A binder for this site on the phosphomevalonate dehydratase small subunit-like domain-containing protein from Thermoprotei faces mixed chemistry. Helices expose aliphatic side chains and tyrosines, lysines add positive charge, and glycine-containing stretches leave backbone groups open to hydrogen bonding. The binder here is an antibody Fv. All structures and effects on binding are computed, not measured in an experiment.

Target sequence: MVIKYRIRTIVEGDVEGKGLVINQAVSFLGDLDPKNGVLLGKYLVKDLILFIPYGKGSTVGSYVIYGLKKYGNSPKAIVMSSADAVTITGCILADIPLFDGLPIEFFKKERMIERVRIKDNICEVFE

Starting Fv: VH: QVQLQESGPGLVKPSETLSLTCSISGVSDEIHLDSWIRQSPGKGLEWIGYILVDIFPNYNPSLKSRLTISVDTSKNQFSLKITSVTAADTAVYYCASSIFRGTKSADYWGQGTPVTVSS VL: EIVLTQSPATLSVSPGGRASLSCRASQSIDDDLSWYQQKPGQAPRLVIYGDSNRATDISPRFSGSRSGTDFNLTISRMQSGDFAVYFCQQWFQNPLTFGQGTKLEIK

Co-folded model of the target and the binder:
């Protein structure tokens, strides 16, 4: 089954790959290890399309996101309900495609998605 | 082991430019955020700004118009300039480096260098 | 900007005693608070980060905690090396700010 969502492009990029949905706010300073590419102490984020409802915490978190690029651990993209300034700045610095506008209900269940495609302000989720 | 050392003139005349350099040794391949902090008698600790090597610096807004932080990666050094100094800029100046690993877990400071602004 | 208010300004504790130092933030800063120790003539030294995590080589006698915007540093079984000035610092947003300090002195 495919569901299409209209999204807003903040940092552009057409992407396709597996998705990971996180069901809680992320503090990039506290929850992300950029050297090892590990989120929340358990998820390898490299090459995934990462769905996070919203960010929180320190403005220094933008540099932690940049660290993903420096260490070669970048996700393919980040998709949010509403992007915050820390995430926007970090993704600009790291050249990570960034989108928002997903309904908060999308993030209610932590899960893997086998195929996601993002193009032309549309996020296609194949579940 | 990571070590930081401040250097520069201890006395600066009013209206001139304060210029300090921090030398870093023992840094691993980890990303680190390089900061300047000052401490004045009676006013405590004040963050001046920080810089990541490949990125624009972030400055304390109260100092931003007079402030430059820059990096020389070939020498493993970063520097501070404050223009148009007054007696209010008299302080002990520290450089510091912070390493991030999902938390701020390591923080290294220089010994501090006193700077007096006096005619 | 975020103001950190430390109390008390000075705290007198007997050796072997227990100290509790307070830092209140003017707004929510999540757990983005660090505690520093500074002895005369020395640079500040990181003691606690992320409100409750001990820095490398810091004795378990040091502990940090948070209730809302109120943060505490507790030092048990006070030793001679623990008498110093303690500062809190927030990393939540720029400008980064420090509290004014608490002097912990021998009673």
């Amino acid at each position: 089954m495919v569901i299409k969502y209209r999204i807003r492009t903040i940092v552009e990029g057409d992407v396709e790959g597996k998705g990971l949905v996180i069901n809680q706010a992320v503090s990039f300073l506290g929850d992300l290890d950029p050297k090892n590419g590990v989120l929340l102490g358990k998820y390898l984020v490299k090459d995934l399309i990462l769905f996070i409802p919203y960010g929180k915490g320190s403005t220094v978190g933008s540099y932690v996101i940049y660290g993903l690029k420096k260490y070669g651990n970048s996700p393919k993209a980040i998709v949010m309900s509403s992007a915050d300034a820390v995430t926007i700045t970090g993704c600009i610095l790291a050249d990570i495609p960034l989108f928002d506008g997903l309904p908060i209900e999308f993030f209610k269940k932590e899960r893997m998605i086998e195929r996601v495609r993002i193009k032309d302000n549309i996020c296609e989720v194949f579940e | 082991q990571v070590q930081l050392q401040e250097s520069g003139p201890g006395l600066v005349k009013p209206s001139e430019t304060l210029s300090l350099t921090c030398s870093i040794s023992g840094v691993s391949d980890e990303i680190h955020l390089d900061s300047w902090i000052r401490q004045s008698p009676g006013k405590g600790l004040e963050w001046i700004g920080y810089i990541l090597v490949d990125i624009f610096p972030n400055y304390n807004p109260s100092l931003k118009s007079r402030l430059t932080i820059s990096v020389d990666t070939s020498k493993n050094q970063f520097s501070l300039k404050i223009t148009s100094v007054t007696a209010a800029d008299t302080a002990v100046y520290y450089c510091a480096s912070s390493i991030f690993r999902g938390t701020k877990s390591a923080d290294y400071w220089g010994q501090g260098t006193p700077v007096t602004v006096s005619s | 900007e975020i103001v950190l208010t430390q109390s008390p300004a000075t705290l007198s504790v007997s050796p072997g005693g227990r100290a509790s130092l307070s830092c209140r933030a003017s707004q929510s800063i999540d757990d983005d608070l660090s505690w520093y120790q500074q002895k005369p003539g020395q640079a500040p030294r990181l003691v606690i980060y992320g409100d409750s995590n001990r820095a490398t080589d810091i004795s378990p006698r040091f502990s940090g905690s948070r209730s809302g915007t109120d943060f505490n540093l507790t030092i048990s079984r006070m030793q001679s090396g623990d008498f110093a000035v303690y500062f809190c610092q927030q990393w939540f947003q720029n400008p980064l700010t420090f509290g004014q300090g608490t002097k912990l002195e021998i009673k």

Binder residues are marked HC (heavy chain) or LC (light chain), and unmarked residues belong to the target. Numbering runs sequentially along each chain and follows no antibody scheme. Each mutant is built from and compared with the template, meaning the best design so far, initially the starting Fv.

## Mutant 1: HC F100→V

Carrying HC F100→V, the binder is predicted to attach to the target far less firmly. In the template, this CDR-H3 phenylalanine rests against the hydrophobic side chains of L29 and V60. The mutant cannot be placed reliably on the target. Valine is also hydrophobic, but it is probably too short to fill the space that the ring occupies.

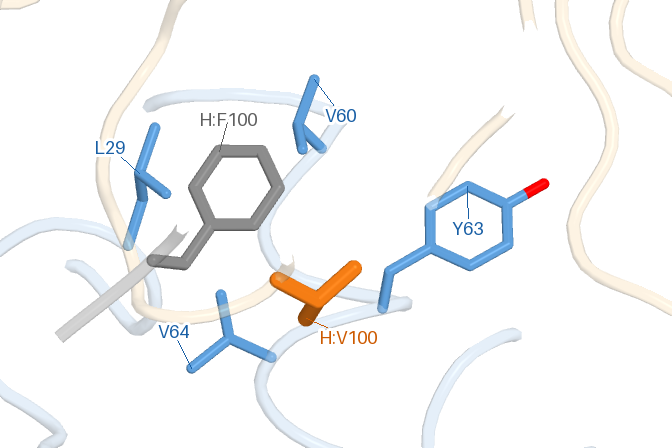
HC F100→V beside target L29, V60, Y63 and V64, with the old side chain in gray, the new one in orange and target residues in blue. Only one of the repeated predictions is pictured each time, with dashes for its possible hydrogen bonds; the text goes by what most predictions agree on, which may be fewer bonds.

## Mutant 2: HC E30→Q, LC F92→S

With HC E30→Q and LC F92→S in place, predicted binding falls sharply. HC E30 forms a salt bridge with K35, which neutral glutamine cannot do. LC F92, in CDR-L3, lies against G57 and shares a backbone hydrogen bond with T59, and serine would cover much less surface. No dependable complex emerges, and either mutation could be responsible.

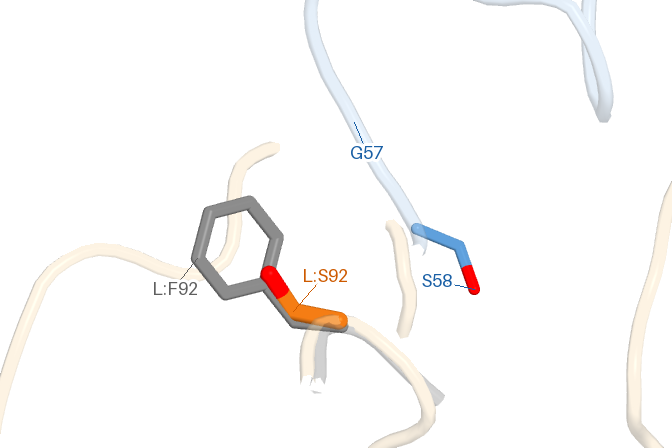
LC F92→S near target G57 and S58, overlaid on the template's pose.

## Mutant 3: HC I31→L, LC N94→P

What is modeled here is HC I31→L with LC N94→P, and the pair appears to enhance binding greatly. In CDR-H1, leucine keeps isoleucine's contacts with K70 and Y71, including the backbone hydrogen bond to Y71, but leans on Y66 instead of G67. LC position 94 only grazes T59 before and after, and HC N58 loses its hydrogen bond to Y63.

Leucine's branching may suit the helix better, or proline may stiffen CDR-L3, but the contacts do not explain so large a gain. Both mutations enter the template.

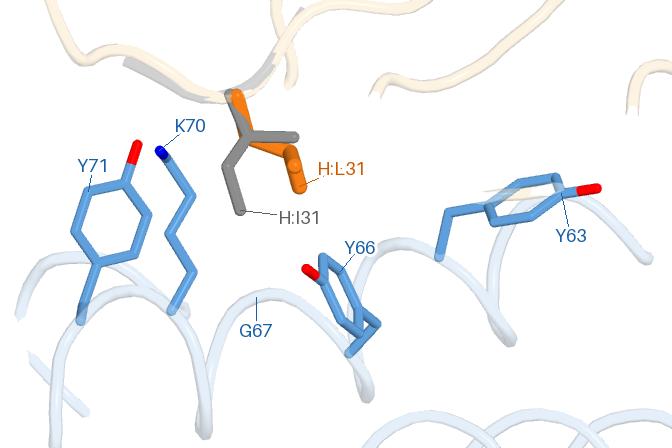
HC I31→L among target Y63, Y66, G67, K70 and Y71.

## Mutant 4: HC L33→F

With HC L33→F, the modeled binder holds the target much less firmly. Leucine touches Y63, and the ring reaches both Y63 and V60, but its neighbors rearrange. HC L31 moves from Y66 to G67, HC L52 leaves Y66, and HC Y50 leaves Y63. HC F56 picks up Y63, and HC E30 gains a backbone hydrogen bond to Y71. The extra bulk seems to disturb more useful packing than it adds.

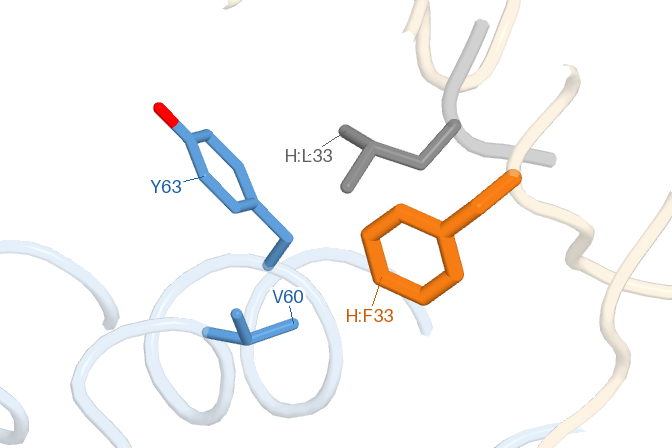
HC L33→F beside target V60 and Y63.

## Mutant 5: HC D54→W, HC G102→K, LC F92→Y

Carrying HC D54→W, HC G102→K and LC F92→Y, the binder is expected to attach far less firmly. In the template, HC D54 hydrogen-bonds to Y66, HC G102 pairs its backbone with that of L32, and LC F92 meets G57 and T59. All three replacements add bulk, so crowding is plausible, but the mutant's placement is too uncertain to show where.

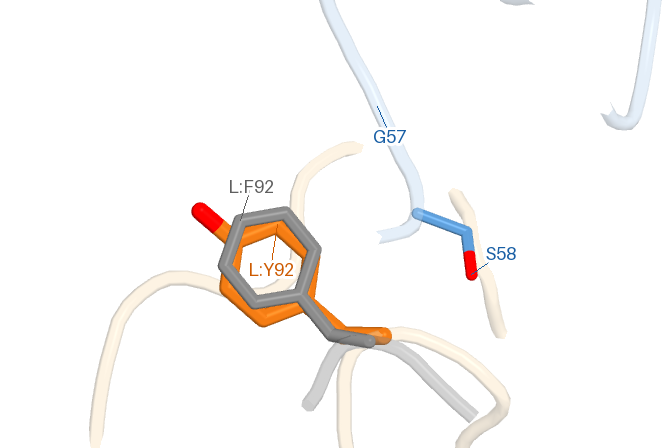
LC F92→Y next to target G57 and S58.

## Mutant 6: HC G102→R

With HC G102→R in place, computed binding drops steeply, and no trustworthy bound arrangement is found. Lacking a side chain, glycine probably lets CDR-H3 bend and come close enough for its backbone hydrogen bond with L32. A long side chain may prevent this, which would also fit the lysine in mutant 5.

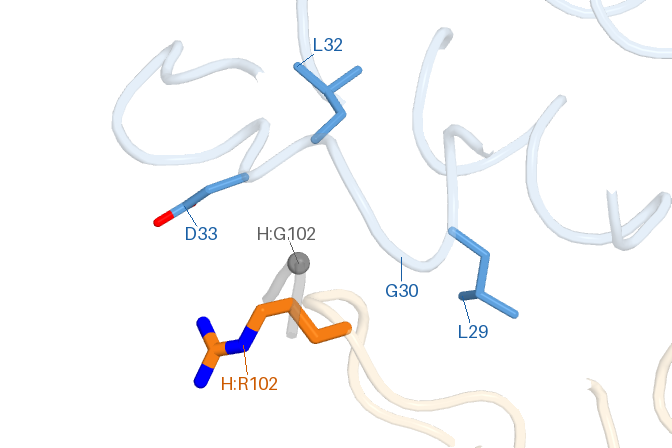
HC G102→R near target L29, G30, L32 and D33, superimposed on the template's pose.

## Mutant 7: HC L31→G, HC L52→Y

Modeled together, HC L31→G and HC L52→Y appear to impair binding severely. HC L31 lies along Y66, K70 and Y71, while HC L52, in CDR-H2, sits against Y63 and Y66. The mutations remove one side chain from this helix face and enlarge another. The new contacts cannot be read with confidence, so a gap and an overfilled space are both possible causes.

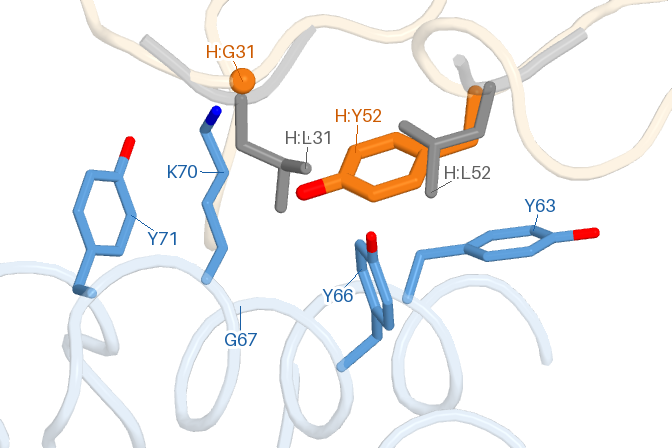
HC L31→G and HC L52→Y in the template's pose, with target Y63, Y66, K70 and Y71.

## Mutant 8: HC D29→S, HC L52→K

With HC D29→S and HC L52→K, the binder is predicted to hold the target far more weakly, with no well-defined complex. HC D29 only brushes K70 and Y71, whereas HC L52 nestles against Y63 and Y66. Burying a lysine charge between those rings could be costly, although the two mutations are not tested separately.

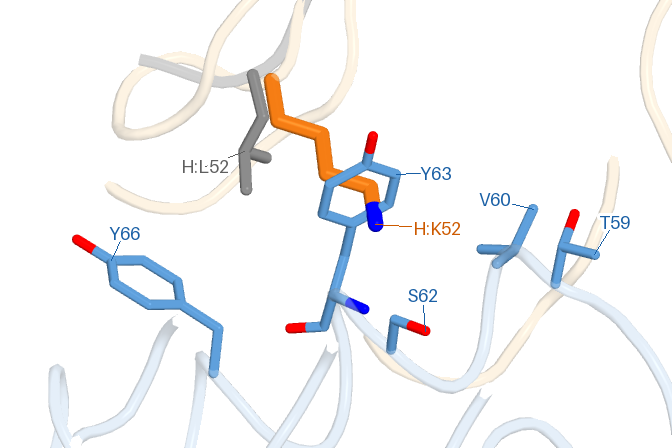
HC L52→K near target V60, Y63 and Y66, overlaid on the template's pose.

## Mutant 9: HC L31→E

Carrying HC L31→E, the binder is expected to attach much less firmly. Leucine offers a nonpolar surface to Y66, K70 and Y71. Glutamate might in principle pair with K70, but no reliable structure supports that. The likely difficulty is stripping water from a carboxylate that would sit against two tyrosines.

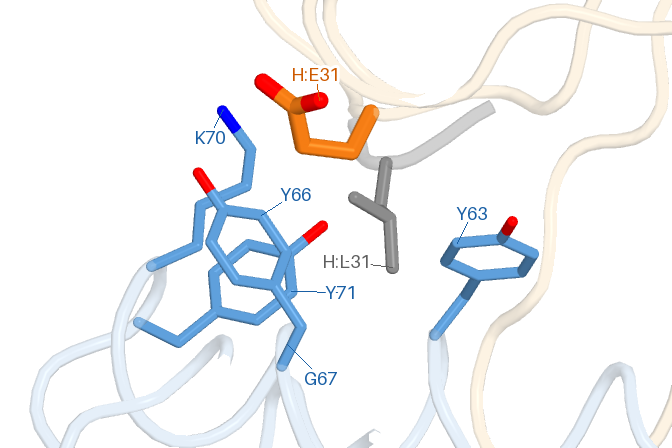
HC L31→E in the template's pose, beside target Y66, K70 and Y71.

## Mutant 10: HC L31→W, HC L52→F, HC R101→Y

With HC L31→W, HC L52→F and HC R101→Y in place, predicted binding falls. HC W31 keeps K70 and Y71 but exchanges Y66 for Y63 and G67. HC F52 keeps Y63 and exchanges Y66 for V60. HC R101 only skims L32 and D33, whereas its replacement rests on K35, and LC D32 gains contact with G57. The larger rings may fit the helix less well despite these new contacts, though no single mutation can be blamed.

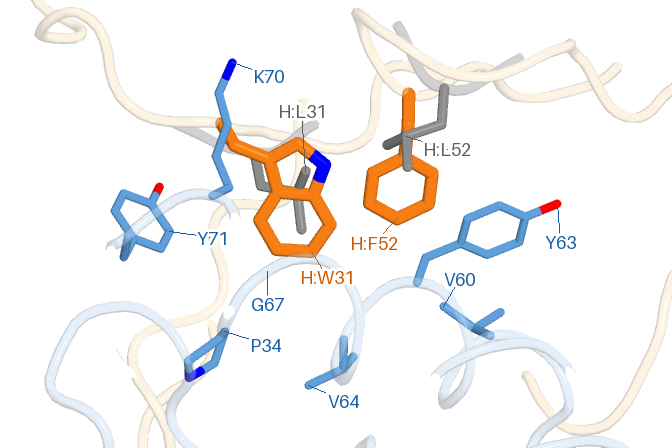
HC L31→W and HC L52→F with target V60, Y63, G67, K70 and Y71.

## Mutant 11: HC L31→F, LC W91→V, LC F92→Q

The model in this case combines HC L31→F, LC W91→V and LC F92→Q, and binding appears greatly impaired. In the template, LC W91 touches V60 and makes a backbone hydrogen bond to S58, while LC F92 engages G57 and T59. Removing both rings may loosen CDR-L3, and phenylalanine may crowd the place of HC L31 beside Y66, K70 and Y71. The predicted complex is too uncertain to distinguish these ideas.

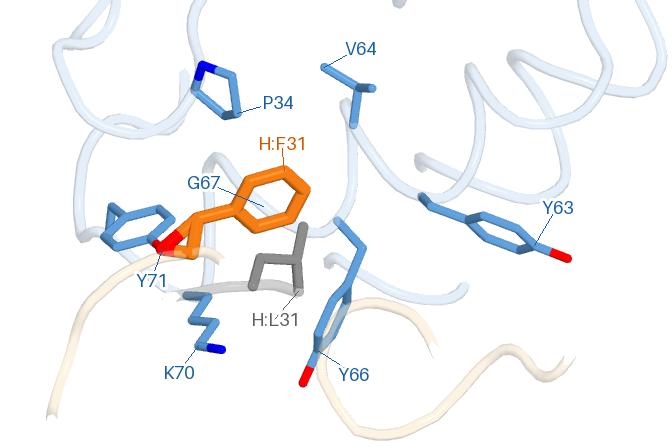
HC L31→F among target Y63, Y66, K70 and Y71.

## Mutant 12: HC F100→A, HC R101→I

With HC F100→A and HC R101→I, the modeled binder holds the target far less firmly. Alanine gives up the ring's packing against L29 and V60 and finds no lasting partner. HC position 101 shifts its faint contacts from L32 and D33 to L29, V60 and V64. HC K104 gains L29, but HC G102 loses its backbone bond with L32. CDR-H3 seems to rearrange without making up for the missing ring, consistent with mutant 1.

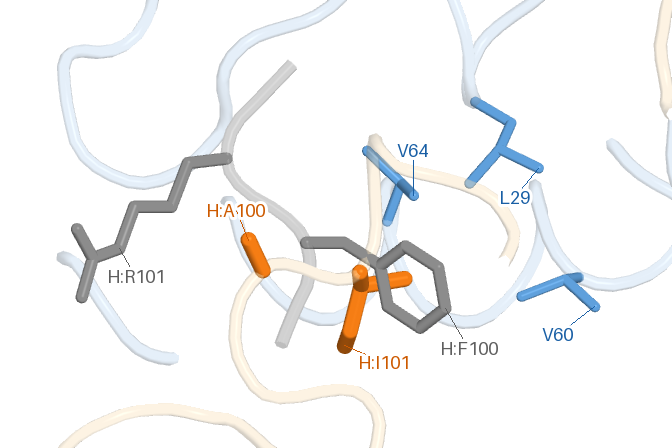
HC F100→A and HC R101→I near target L29, V60 and V64, with the template overlaid on the mutant's pose.

## Mutant 13: HC L52→V

Carrying HC L52→V, the binder is predicted to attach more firmly. Valine stays against Y63 and lets go of Y66. Elsewhere, HC D29 gains a salt bridge with K70, and HC L33 reaches V60. A smaller hydrophobic side chain may let neighboring loops settle closer, which fits the poorer results of mutants containing tyrosine, lysine or phenylalanine here. HC V52 joins the template.

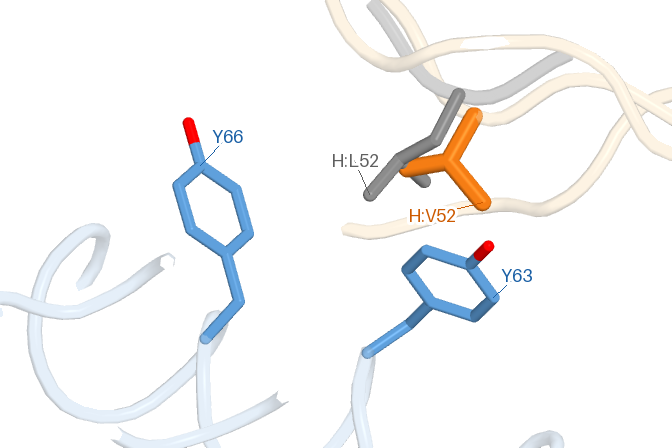
HC L52→V beside target Y63 and Y66.

## Mutant 14: HC V53→D, HC F56→V, HC S98→L

With HC V53→D, HC F56→V and HC S98→L in place, computed binding rises. Two positions that lacked stable contacts now engage the target. HC D53 lies against Y66, hydrogen-bonds to it and forms a salt bridge with K70, while HC L98 meets L29. HC position 56 only grazes Y63 either way.

HC D29 switches its salt bridge from K70 to K35, replacing that of HC E30, and gains a backbone hydrogen bond to Y71. HC F100 adds P34, and LC W91 loses V60. The new charge pairing and nonpolar packing both plausibly help, but their shares are unknown. All three mutations are carried forward.

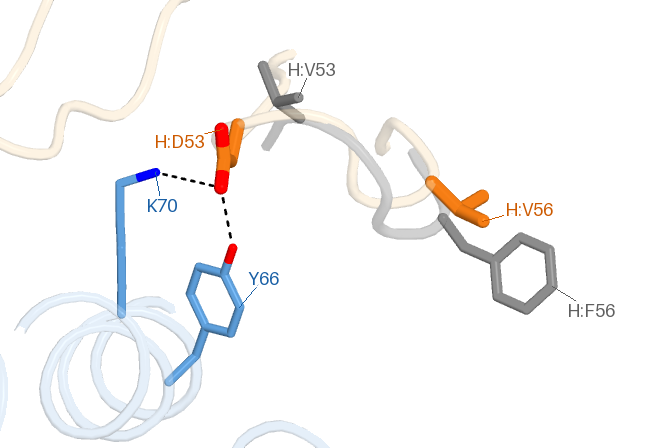
HC V53→D and HC F56→V with target Y66 and K70.

## Mutant 15: HC D29→G

What is modeled here is HC D29→G, and it appears to leave binding about the same. Glycine keeps the backbone hydrogen bond to Y71 but loses the salt bridge with K35. HC S28 gains a backbone hydrogen bond to K35, and HC Y50 loses contact with V60. The salt bridge may be worth little, or the new bond may offset its loss. The template keeps HC D29.

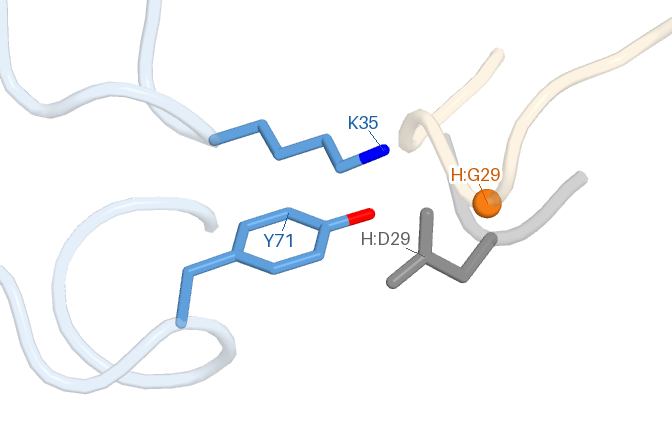
HC D29→G near target K35 and Y71.

## The resulting design

The best design is mutant 14, which is predicted to bind far better than the starting Fv and has a confidently modeled interface. It carries HC I31→L, HC L52→V, HC V53→D, HC F56→V, HC S98→L and LC N94→P.

Final Fv: VH: QVQLQESGPGLVKPSETLSLTCSISGVSDELHLDSWIRQSPGKGLEWIGYIVDDIVPNYNPSLKSRLTISVDTSKNQFSLKITSVTAADTAVYYCASLIFRGTKSADYWGQGTPVTVSS VL: EIVLTQSPATLSVSPGGRASLSCRASQSIDDDLSWYQQKPGQAPRLVIYGDSNRATDISPRFSGSRSGTDFNLTISRMQSGDFAVYFCQQWFQPPLTFGQGTKLEIK

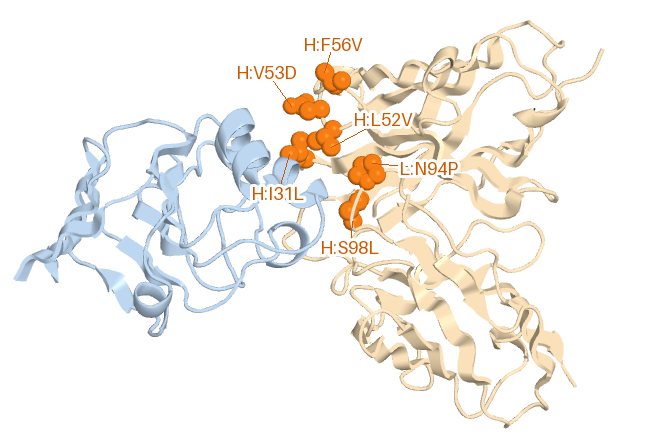
The final complex, with the target in pale blue, the binder in pale orange and the side chains that differ from the start as orange spheres.

## What the target wants from a binder

In CDR-H3, the predictions favor a large hydrophobic ring at HC F100, which in the final design contacts L29, P34, V60, Y63 and V64. HC L98 and HC K104 add cover around L29, and HC G102 pairs its backbone with L32.

Along the helix from V60 to Y71, they favor modest aliphatic side chains at HC L31, HC L33 and HC V52, supported by HC Y50 and HC I55. An acidic side chain fits at HC D53, beside Y66 and K70, whereas the charge of HC D29 appears dispensable.

On the light chain, LC D30, LC D32, LC W91 and LC F92 hydrogen-bond to the stretch from G57 to T59. Keeping the two aromatics is the cautious choice, although they are only ever changed alongside other mutations.

The predictions most clearly disfavor shrinking HC F100, putting an acid at HC position 31, a ring at HC position 33, or a long basic side chain at HC position 102. Combined mutants also suggest avoiding bulky replacements at HC positions 31 and 52.